# Shaping an antibody against a bacterial SCP2 domain

The starting design is an antibody Fv, a pair of heavy and light variable domains, with no reliably predicted way of sitting on its target, a bacterial SCP2 domain-containing protein. Every structure here, and every gain, loss or tie, is a computational estimate rather than a measurement.

Target sequence: MADQLVYLSAEWRDEAEKRLKAELEPEKMKRITSSMSNIYTQCPDGKDRYLFFGFRDGRLETLSVGEGEPPEAEFRITGAYDTFARISRAELGSQRALMTGKLKLKGNMVKALKLASIADRLNKVLSTIPASY

Starting design: VH: QVQLVQSGAEVKKPGASVKVSCKASGYTFTDDVSHWVRQAPGQGLEWMGYIDPDDGNTKYNEKFRGKATMTSDTSASTAYMELSSLRSDDTAVYYCARTGDRDMSLPYWGQGTTVTVSS VL: DIVMTQSPSTLSASVGDRVTITCKASQDVVDYLAWYQQKPGKAPKLLISDASTLQSGVPSRFSGSGSGTEFTLTISSLQPDDFATYFCQQILLLPLTFGQGTKLEIK

Folding the sequences together gives this model.
């Protein structure tokens, strides 16, 4: 088996940042300037965690993982660890997850749904990381 | 393969109720939502709503709120839709359908259940 | 609710023709649009999702294009098996809504 990075570990975060900066094209990201905090509940170790993305002009500016209070973001998205893991593996679409209530959003829902293709591009890149969930 | 098999045709009088079933196989029933779509004779398609069998969450098209009740039985891998206080304009084919994993499009459909309401 | 309007309502064409069906949304749905084929007495069949993504098992003569508010389904060389009614559907917002349908008749 190839070595796998633990999902949401510091090592996973470093690899995710590297791949996202290398592979996301600003135009295909609609040159967004926006931010998103993903808040994970029901994590395997029992601790809530967050994953934060900050974009400027379609380029990843900030990627952070942590516990406790997430950074302030335009979109705050809360969901179970398993739901986010399926999305990060590109096994579940962001639009479907929001529409069916598997993810809870604080922020403009219509804007978030219209940007779901951007989230799908991001998660396609993340799905290439060899990771354990 | 994914299969959705619906209960048979029903003939009802006005004022009665009917419960249509949709038995799923070929996937884990709780991994996806079950949609219901109506088609009146000679008419187009109308989305009625969905039920998520994982937690029982439902969303209804407001046109059908109070008319339709969607439930599921996870032990039987079966979704149900009950129509109450039937009128002649409830005569239609009722389909169950399921989404794929990516979006809200409907790649999988049951064969349809014809409900006829006549006096 | 997002209103989906198809044109034409009925289309007559010959085997081998290139045919085009148009779908207009009352508001921007980006690329959240699906196309379905329905034959008499049968359930609809998904042909295209995300405006242009052809579903597995669907013949390559079918294609979809467009974004925003205007979308097109094209059959590049009409076959006898393509006699059916076609529906577009927006899949961005609840309630999900369908166009009124286009009946394709083969001469």
């Amino acid at each position: 088996m190839a070595d796998q990075l633990v999902y949401l570990s510091a090592e996973w975060r470093d690899e995710a940042e590297k791949r996202l900066k290398a592979e996301l094209e600003p135009e295909k990201m609609k040159r967004i300037t926006s931010s998103m905090s993903n808040i994970y509940t029901q994590c395997p170790d029992g601790k809530d965690r967050y994953l934060f993305f900050g974009f400027r002009d379609g380029r990843l500016e900030t990627l952070s993982v942590g516990e406790g209070e997430p950074p302030e973001a335009e979109f705050r998205i809360t969901g179970a660890y398993d739901t986010f893991a399926r999305i990060s593996r590109a096994e579940l679409g962001s639009q479907r997850a929001l529409m069916t209530g598997k993810l809870k959003l604080k922020g403009n829902m219509v804007k978030a749904l219209k940007l779901a293709s951007i989230a799908d591009r991001l998660n396609k890149v993340l799905s290439t990381i060899p990771a354990s969930y | 393969q994914v299969q959705l098999v619906q209960s048979g045709a029903e003939v009802k009088k006005p004022g009665a109720s009917v419960k249509v079933s949709c038995k799923a196989s070929g996937y884990t029933f709780t991994d996806d939502v079950s949609h219901w779509v109506r088609q009146a004779p000679g008419q187009g398609l109308e989305w009625m709503g969905y039920i998520d069998p994982d937690d029982g969450n439902t969303k209804y098209n407001e046109k059908f709120r109070g008319k339709a009740t969607m439930t599921s039985d996870t032990s039987a891998s079966t979704a149900y839709m009950e129509l109450s206080s039937l009128r002649s304009d409830d005569t239609a084919v009722y389909y169950c359908a399921r989404t794929g994993d990516r979006d809200m499009s409907l790649p999988y459909w049951g064969q349809g259940t014809t409900v006829t309401v006549s006096s | 609710d997002i209103v989906m309007t198809q044109s034409p309502s009925t289309l007559s064409a010959s085997v081998g023709d290139r045919v085009t069906i148009t779908c207009k949304a009352s508001q921007d749905v980006v690329d959240y649009l699906a196309w379905y084929q329905q034959k008499p007495g049968k359930a609809p069949k998904l042909l295209i999702s995300d405006a242009s993504t052809l579903q597995s098992g669907v013949p390559s003569r079918f294609s979809g294009s467009g974004s925003g508010t205007e979308f097109t389904l094209t059959i590049s060389s009409l076959q006898p098996d393509d006699f059916a009614t076609y529906f577009c559907q927006q899949i961005l917002l609840l309630p999900l809504t369908f166009g009124q349908g286009t009946k394709l008749e083969i001469k």

Numbering runs sequentially along each chain. Antibody residues are marked heavy or light, and all others belong to the target. Each round is compared with the working design, the best one so far.

## The third loops and their neighbours

What does heavy D101V + light I91V do to the starting design? Predicted binding is stronger, and both substitutions enter the working design. A defined pose emerges, in which heavy Val101 makes a backbone-to-backbone hydrogen bond with target Gly93 and the backbone of light Val91 bonds to Gln95. Since both bonds use the antibody's main chain, the valines may help by letting the loops settle, though neither can be credited alone.

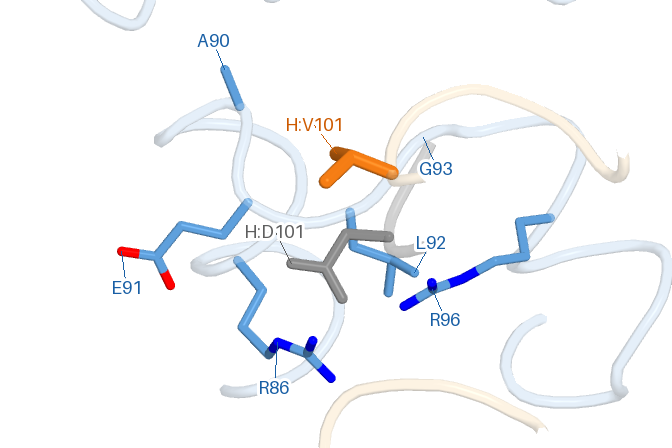
Heavy D101V is shown near target Glu91, Gly93 and Arg96, with the old side chain gray, the new one orange and target residues blue. Each close-up shows one of several predicted models, with close polar atoms joined by dashes; a bond that most other predictions lack is treated as absent in the text.

How does heavy R102T + light D28W fare? It underperforms badly in silico and is dropped. Heavy Arg102 only grazes the target, while light Asp28 forms a salt bridge with Lys114. With both replaced, the antibody has no dependable placement. Trading that charge pair for a bulky ring is a plausible cause, but the heavy substitution may contribute.

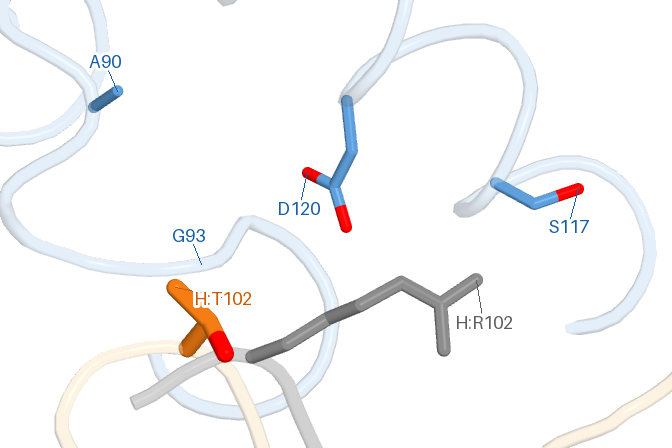
Heavy R102T is shown with target Ala90, Gly93, Ser117 and Asp120.

What follows from light L94F? It is expected to help, and it is kept. Both leucine and phenylalanine rest against target Met99, whose flexible, sulfur-containing side chain generally suits an aromatic ring. The heavy chain's contacts also shift, with gains at target Thr100 and Arg96 and several polar links lost, so the benefit may not be purely local.

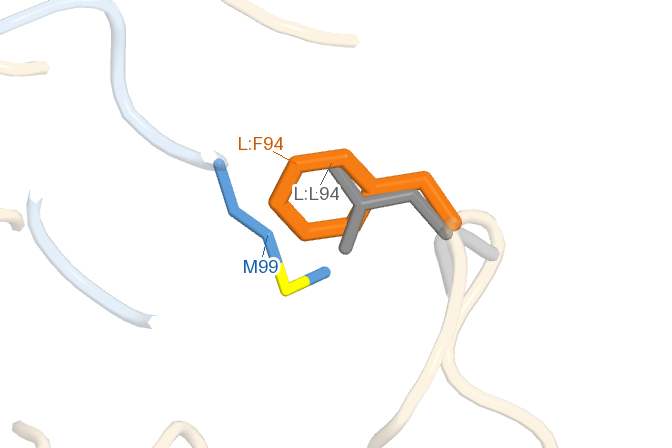
Light L94F is shown beside target Met99.

## The heavy chain around target Arg96

What happens with heavy D32Y? The variant is predicted to bind more tightly and becomes the working design. Heavy Asp32, in the first loop, forms a salt bridge with Arg96, whereas tyrosine lies against that arginine. The backbone of heavy Asp31 gains a hydrogen bond to Arg96 as heavy Thr99 loses one. An aromatic face can pair well with arginine's flat, charged end, which may repay the lost bridge.

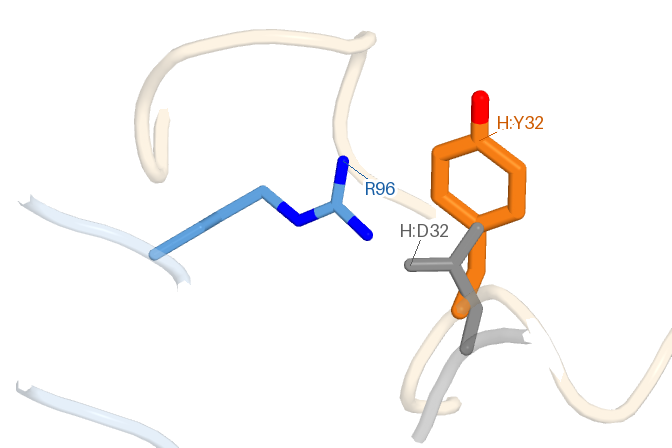
Heavy D32Y is shown beside target Arg96.

How does the third heavy loop respond to heavy T99R? The predicted effect is strongly negative, so threonine stays. Heavy Thr99 only brushes Arg96, yet the arginine variant has no clear pose. A long, positive side chain may crowd this spot and repel the target's arginine.

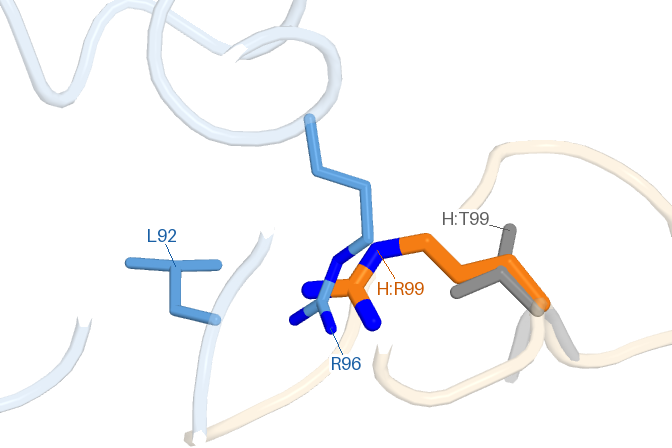
Heavy T99R is laid onto the earlier design's pose, near target Leu92 and Arg96.

What about heavy D31Y? Predicted binding is about the same, and the substitution is not adopted. Tyrosine keeps the backbone hydrogen bond to Arg96, adds one to Arg86 and leans against Arg86 too. These extra contacts do not explain the flat result.

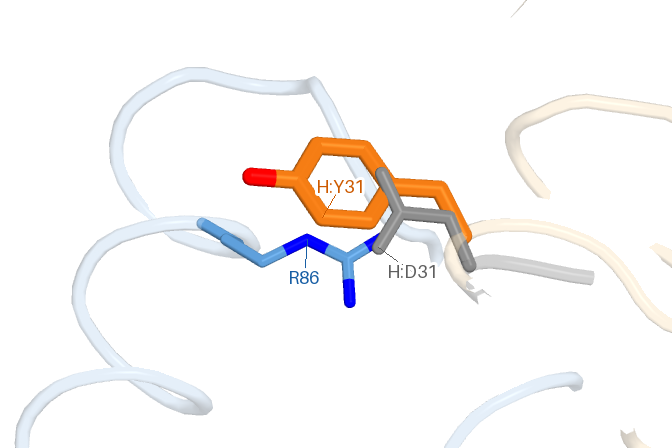
Heavy D31Y is shown beside target Arg86.

What does heavy T99I do? It is expected to hurt severely and is discarded. Isoleucine makes fuller contact with Arg96 than threonine does, but heavy Val101 loses its packing against Glu91. As with arginine, a larger side chain may disturb the loop, and the missing hydroxyl could also matter.

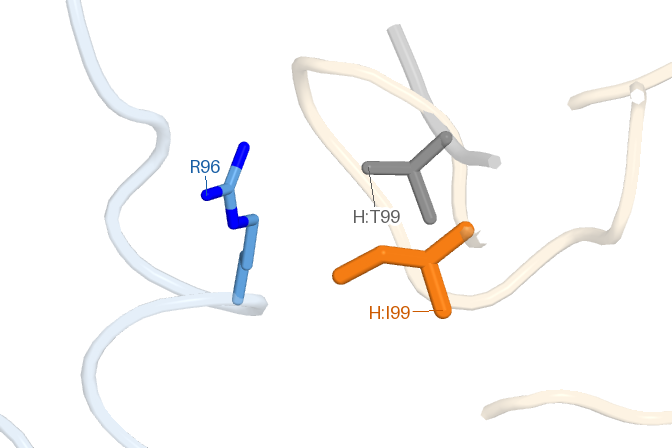
Heavy T99I is shown next to target Arg96.

How does heavy V33E + R102K + M104F compare? It outperforms the working design in silico, and all three substitutions carry forward. Heavy Glu33 retains valine's contact with target Thr100 and adds a salt bridge to Arg96. Heavy Lys102, like the arginine before it, only skims the surface. Heavy Phe104 covers Gln95 and Thr100 as well as Arg96 and Met99, which methionine already reaches. The charge pair and the broader ring both look useful, but their contributions cannot be separated.

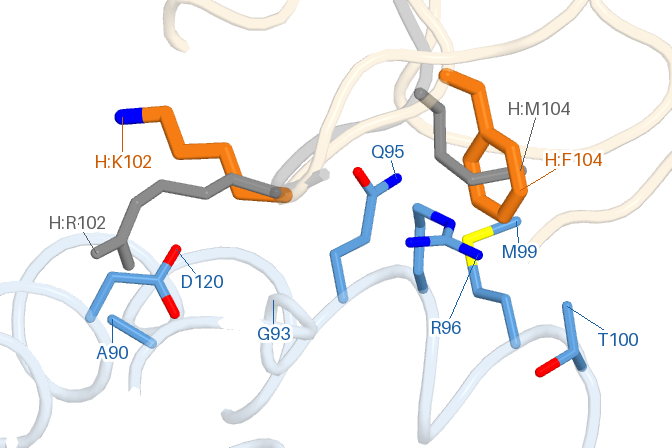
Heavy M104F + R102K is shown with target Gly93, Gln95, Arg96, Met99, Thr100 and Asp120.

What comes of heavy V101T + heavy S105A + light F94L? Predicted binding is weaker, so none is kept. Heavy Thr101 preserves valine's backbone bonds and its contact with Glu91, but no longer packs against target Leu92. Light Leu94 scarcely reaches Met99, and heavy position 105 makes no lasting contact either way. Heavy Asp55 also loses a salt bridge to target Lys102. Several small losses may be adding up.

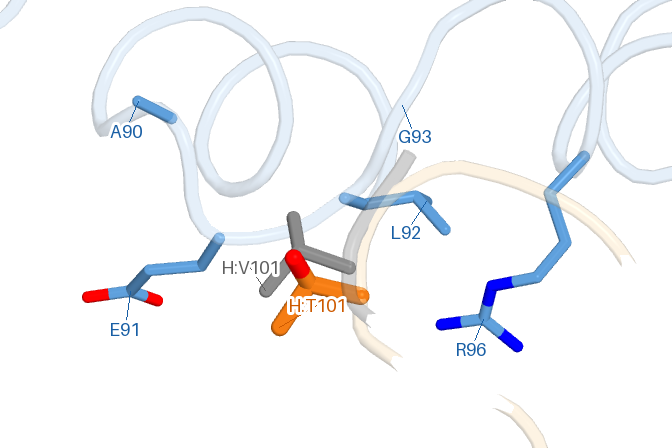
Heavy V101T is shown with target Ala90, Glu91, Leu92, Gly93 and Arg96.

Where does heavy D31E + Y32E + G100T lead? The predicted effect is roughly neutral, and the working design stands. Heavy Glu32 replaces ring packing with a salt bridge to Arg96, and heavy Thr100 adds a backbone bond to the same arginine. Heavy Glu31, however, retains only the backbone bond to Arg86, while heavy Asp54 and heavy Asp55 lose their bridges to target Lys102. Gains and losses may cancel.

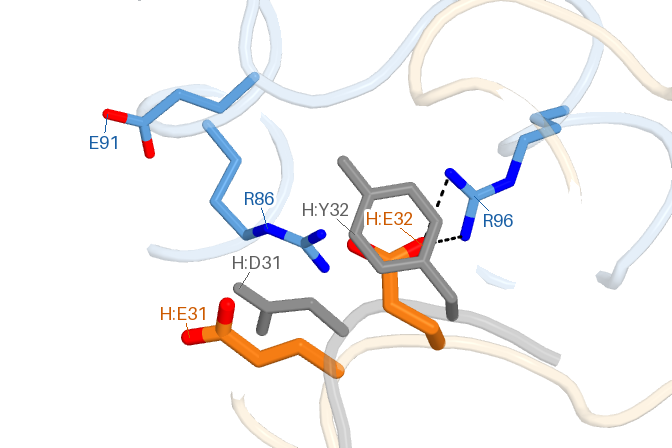
Heavy D31E + Y32E is shown with target Arg86, Glu91 and Arg96.

And heavy T99W? The variant is predicted to bind far more weakly and is set aside. In the working design, heavy Thr99 hydrogen-bonds to Arg96, whereas tryptophan leaves the pose uncertain. Charged, aliphatic and aromatic replacements have all done poorly here, which suggests a need for threonine's small size, its hydroxyl or both.

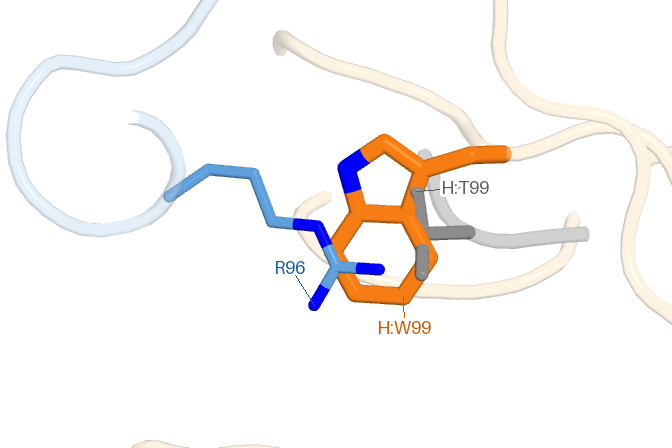
Heavy T99W is shown with target Arg96.

## The light chain and the target helices

What does light V30Q bring? Its predicted effect is positive, and it joins the working design. Light Val30 simply rests against Lys114. Glutamine keeps that contact, hydrogen-bonds to the backbone of Leu113, Lys114, Ala116 and Ser117, and also engages the Ser117 side chain. Its amide can both donate and accept hydrogen bonds, which probably suits this stretch of main chain. Elsewhere, heavy Lys102 gains a salt bridge to Asp120 and a backbone bond to Gly93, while heavy Tyr32 comes away from Arg96 and heavy Val101 from target Leu92.

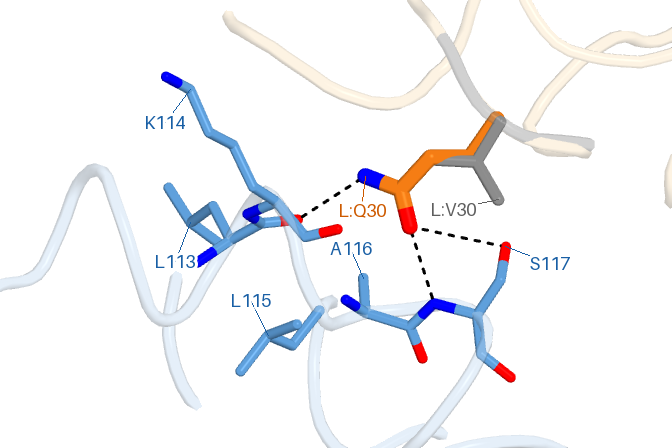
Light V30Q is shown along target Leu113 to Ser117, with the old binder laid onto the new pose.

What is the effect of heavy V101G + light Q30V + light F94L? Predicted binding is much weaker, and the set is rejected. Heavy Gly101 still makes backbone bonds but has no side chain to lay against Glu91. Light Val30 gives up glutamine's hydrogen bonds, while light Leu94 stays against Met99. The previous round suggests that losing glutamine accounts for part of the drop, and glycine's flexibility may add to it.

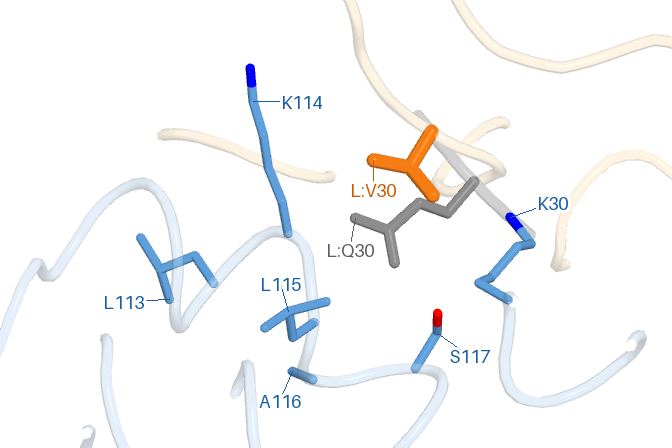
Light Q30V is shown with target Lys30 and target Leu113 to Ser117.

How does light L93I fare? It performs about equally in silico, so leucine remains. Light Leu93 has only glancing contact with Met99 and Leu113, and isoleucine only with Met99. Moving a branch on such a lightly engaged side chain probably changes little.

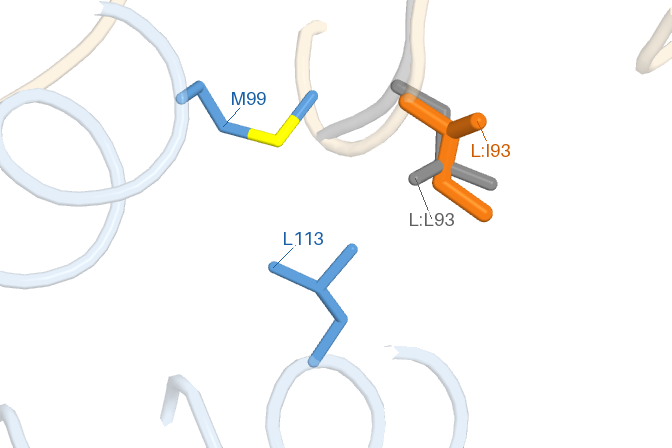
Light L93I is shown with target Met99 and Leu113.

What does light F94L do alone? Predicted binding is essentially unchanged, and phenylalanine is retained. Either residue sits against Met99, although with leucine heavy Phe104 loses its contact with Gln95. The ring's earlier advantage therefore seems to depend on the surrounding design. This also points toward the other substitutions as the main cost in the combinations containing light F94L.

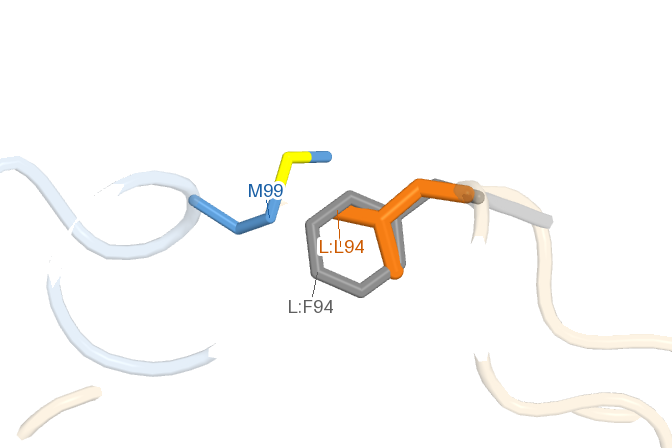
Light F94L is shown next to target Met99.

## The centre of the third heavy loop

What happens with heavy F104W? It is expected to hurt greatly and is not kept. Heavy Phe104 lies across target Gln95, Arg96, Met99 and Thr100, but with tryptophan no convincing pose is found. The larger double ring may not fit where the phenyl ring does.

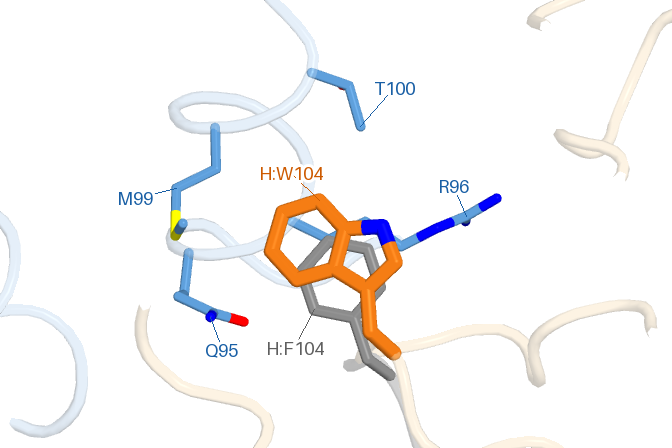
Heavy F104W is shown with target Gln95, Arg96, Met99 and Thr100.

How does heavy V101N + F104M compare? It underperforms by a wide margin in silico, leaving the working design unchanged. Heavy Asn101 keeps valine's contacts and adds hydrogen bonds to the backbone of Ala90 and Gly93. Heavy Met104 loses the ring's contacts with Gln95 and Met99, and light Gln30 loses its bonds to the backbone of Ala116 and Ser117. Reduced packing and the cost of stripping water from asparagine may outweigh the new bonds, though neither substitution is tested alone.

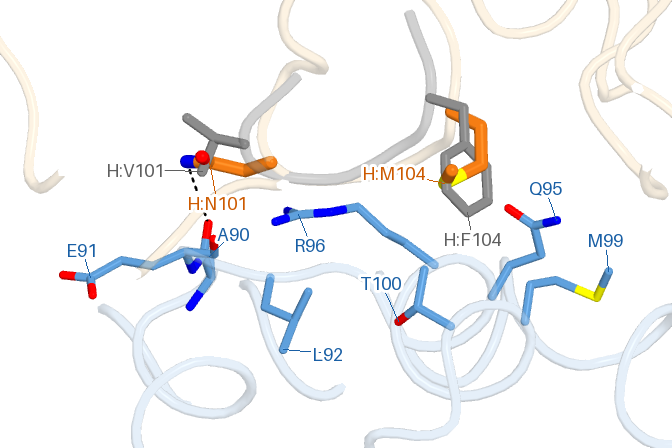
Heavy V101N + F104M is shown with target Ala90, Glu91, Gln95, Arg96, Met99 and Thr100.

## The whole interface

The best design overall is the one reached with light V30Q, and it is predicted to bind far more tightly than the start. It carries heavy D32Y + V33E + D101V + R102K + M104F and light V30Q + I91V + L94F.

Final design: VH: QVQLVQSGAEVKKPGASVKVSCKASGYTFTDYESHWVRQAPGQGLEWMGYIDPDDGNTKYNEKFRGKATMTSDTSASTAYMELSSLRSDDTAVYYCARTGVKDFSLPYWGQGTTVTVSS VL: DIVMTQSPSTLSASVGDRVTITCKASQDVQDYLAWYQQKPGKAPKLLISDASTLQSGVPSRFSGSGSGTEFTLTISSLQPDDFATYFCQQVLLFPLTFGQGTKLEIK

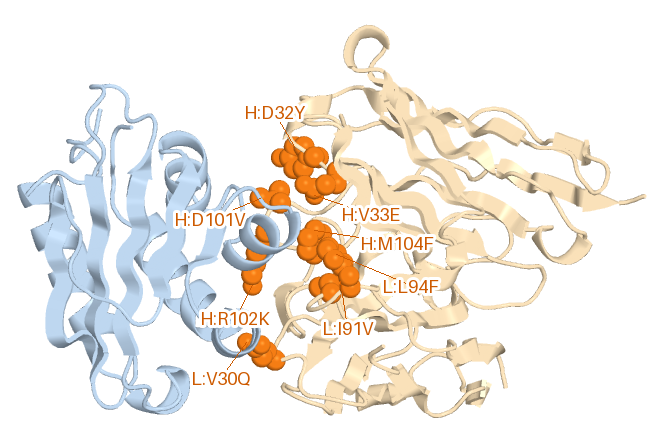
The final complex is shown with the target pale blue, the binder pale orange and the side chains that differ from the start as orange spheres.

## What this target wants from a binder

The predictions favor an interface centred on target Arg96, held by an acid at heavy 33 and by backbone bonds from heavy 31, 100 and 101. Phenylalanine at heavy 104 covers the same helix, and the backbone of light 91 and 92 secures Gln95. Valine is the preferred residue tried at heavy 101, although that evidence comes entirely from combined substitutions.

Around this centre, the models favor glutamine at light 30 for the target backbone from Leu113 to Ser117. The best design also pairs aspartates at heavy 52, 54 and 55 with target Lys102, and both heavy Lys102 and light Tyr32 with Asp120. Met99 takes a hydrophobic partner at light 94, where phenylalanine and leucine end up comparable. Heavy 31 and light 93 tolerate the changes tried.

The predictions argue against enlarging heavy Thr99, putting tryptophan at heavy 104, or giving up nonpolar packing in the third heavy loop for extra polar contacts.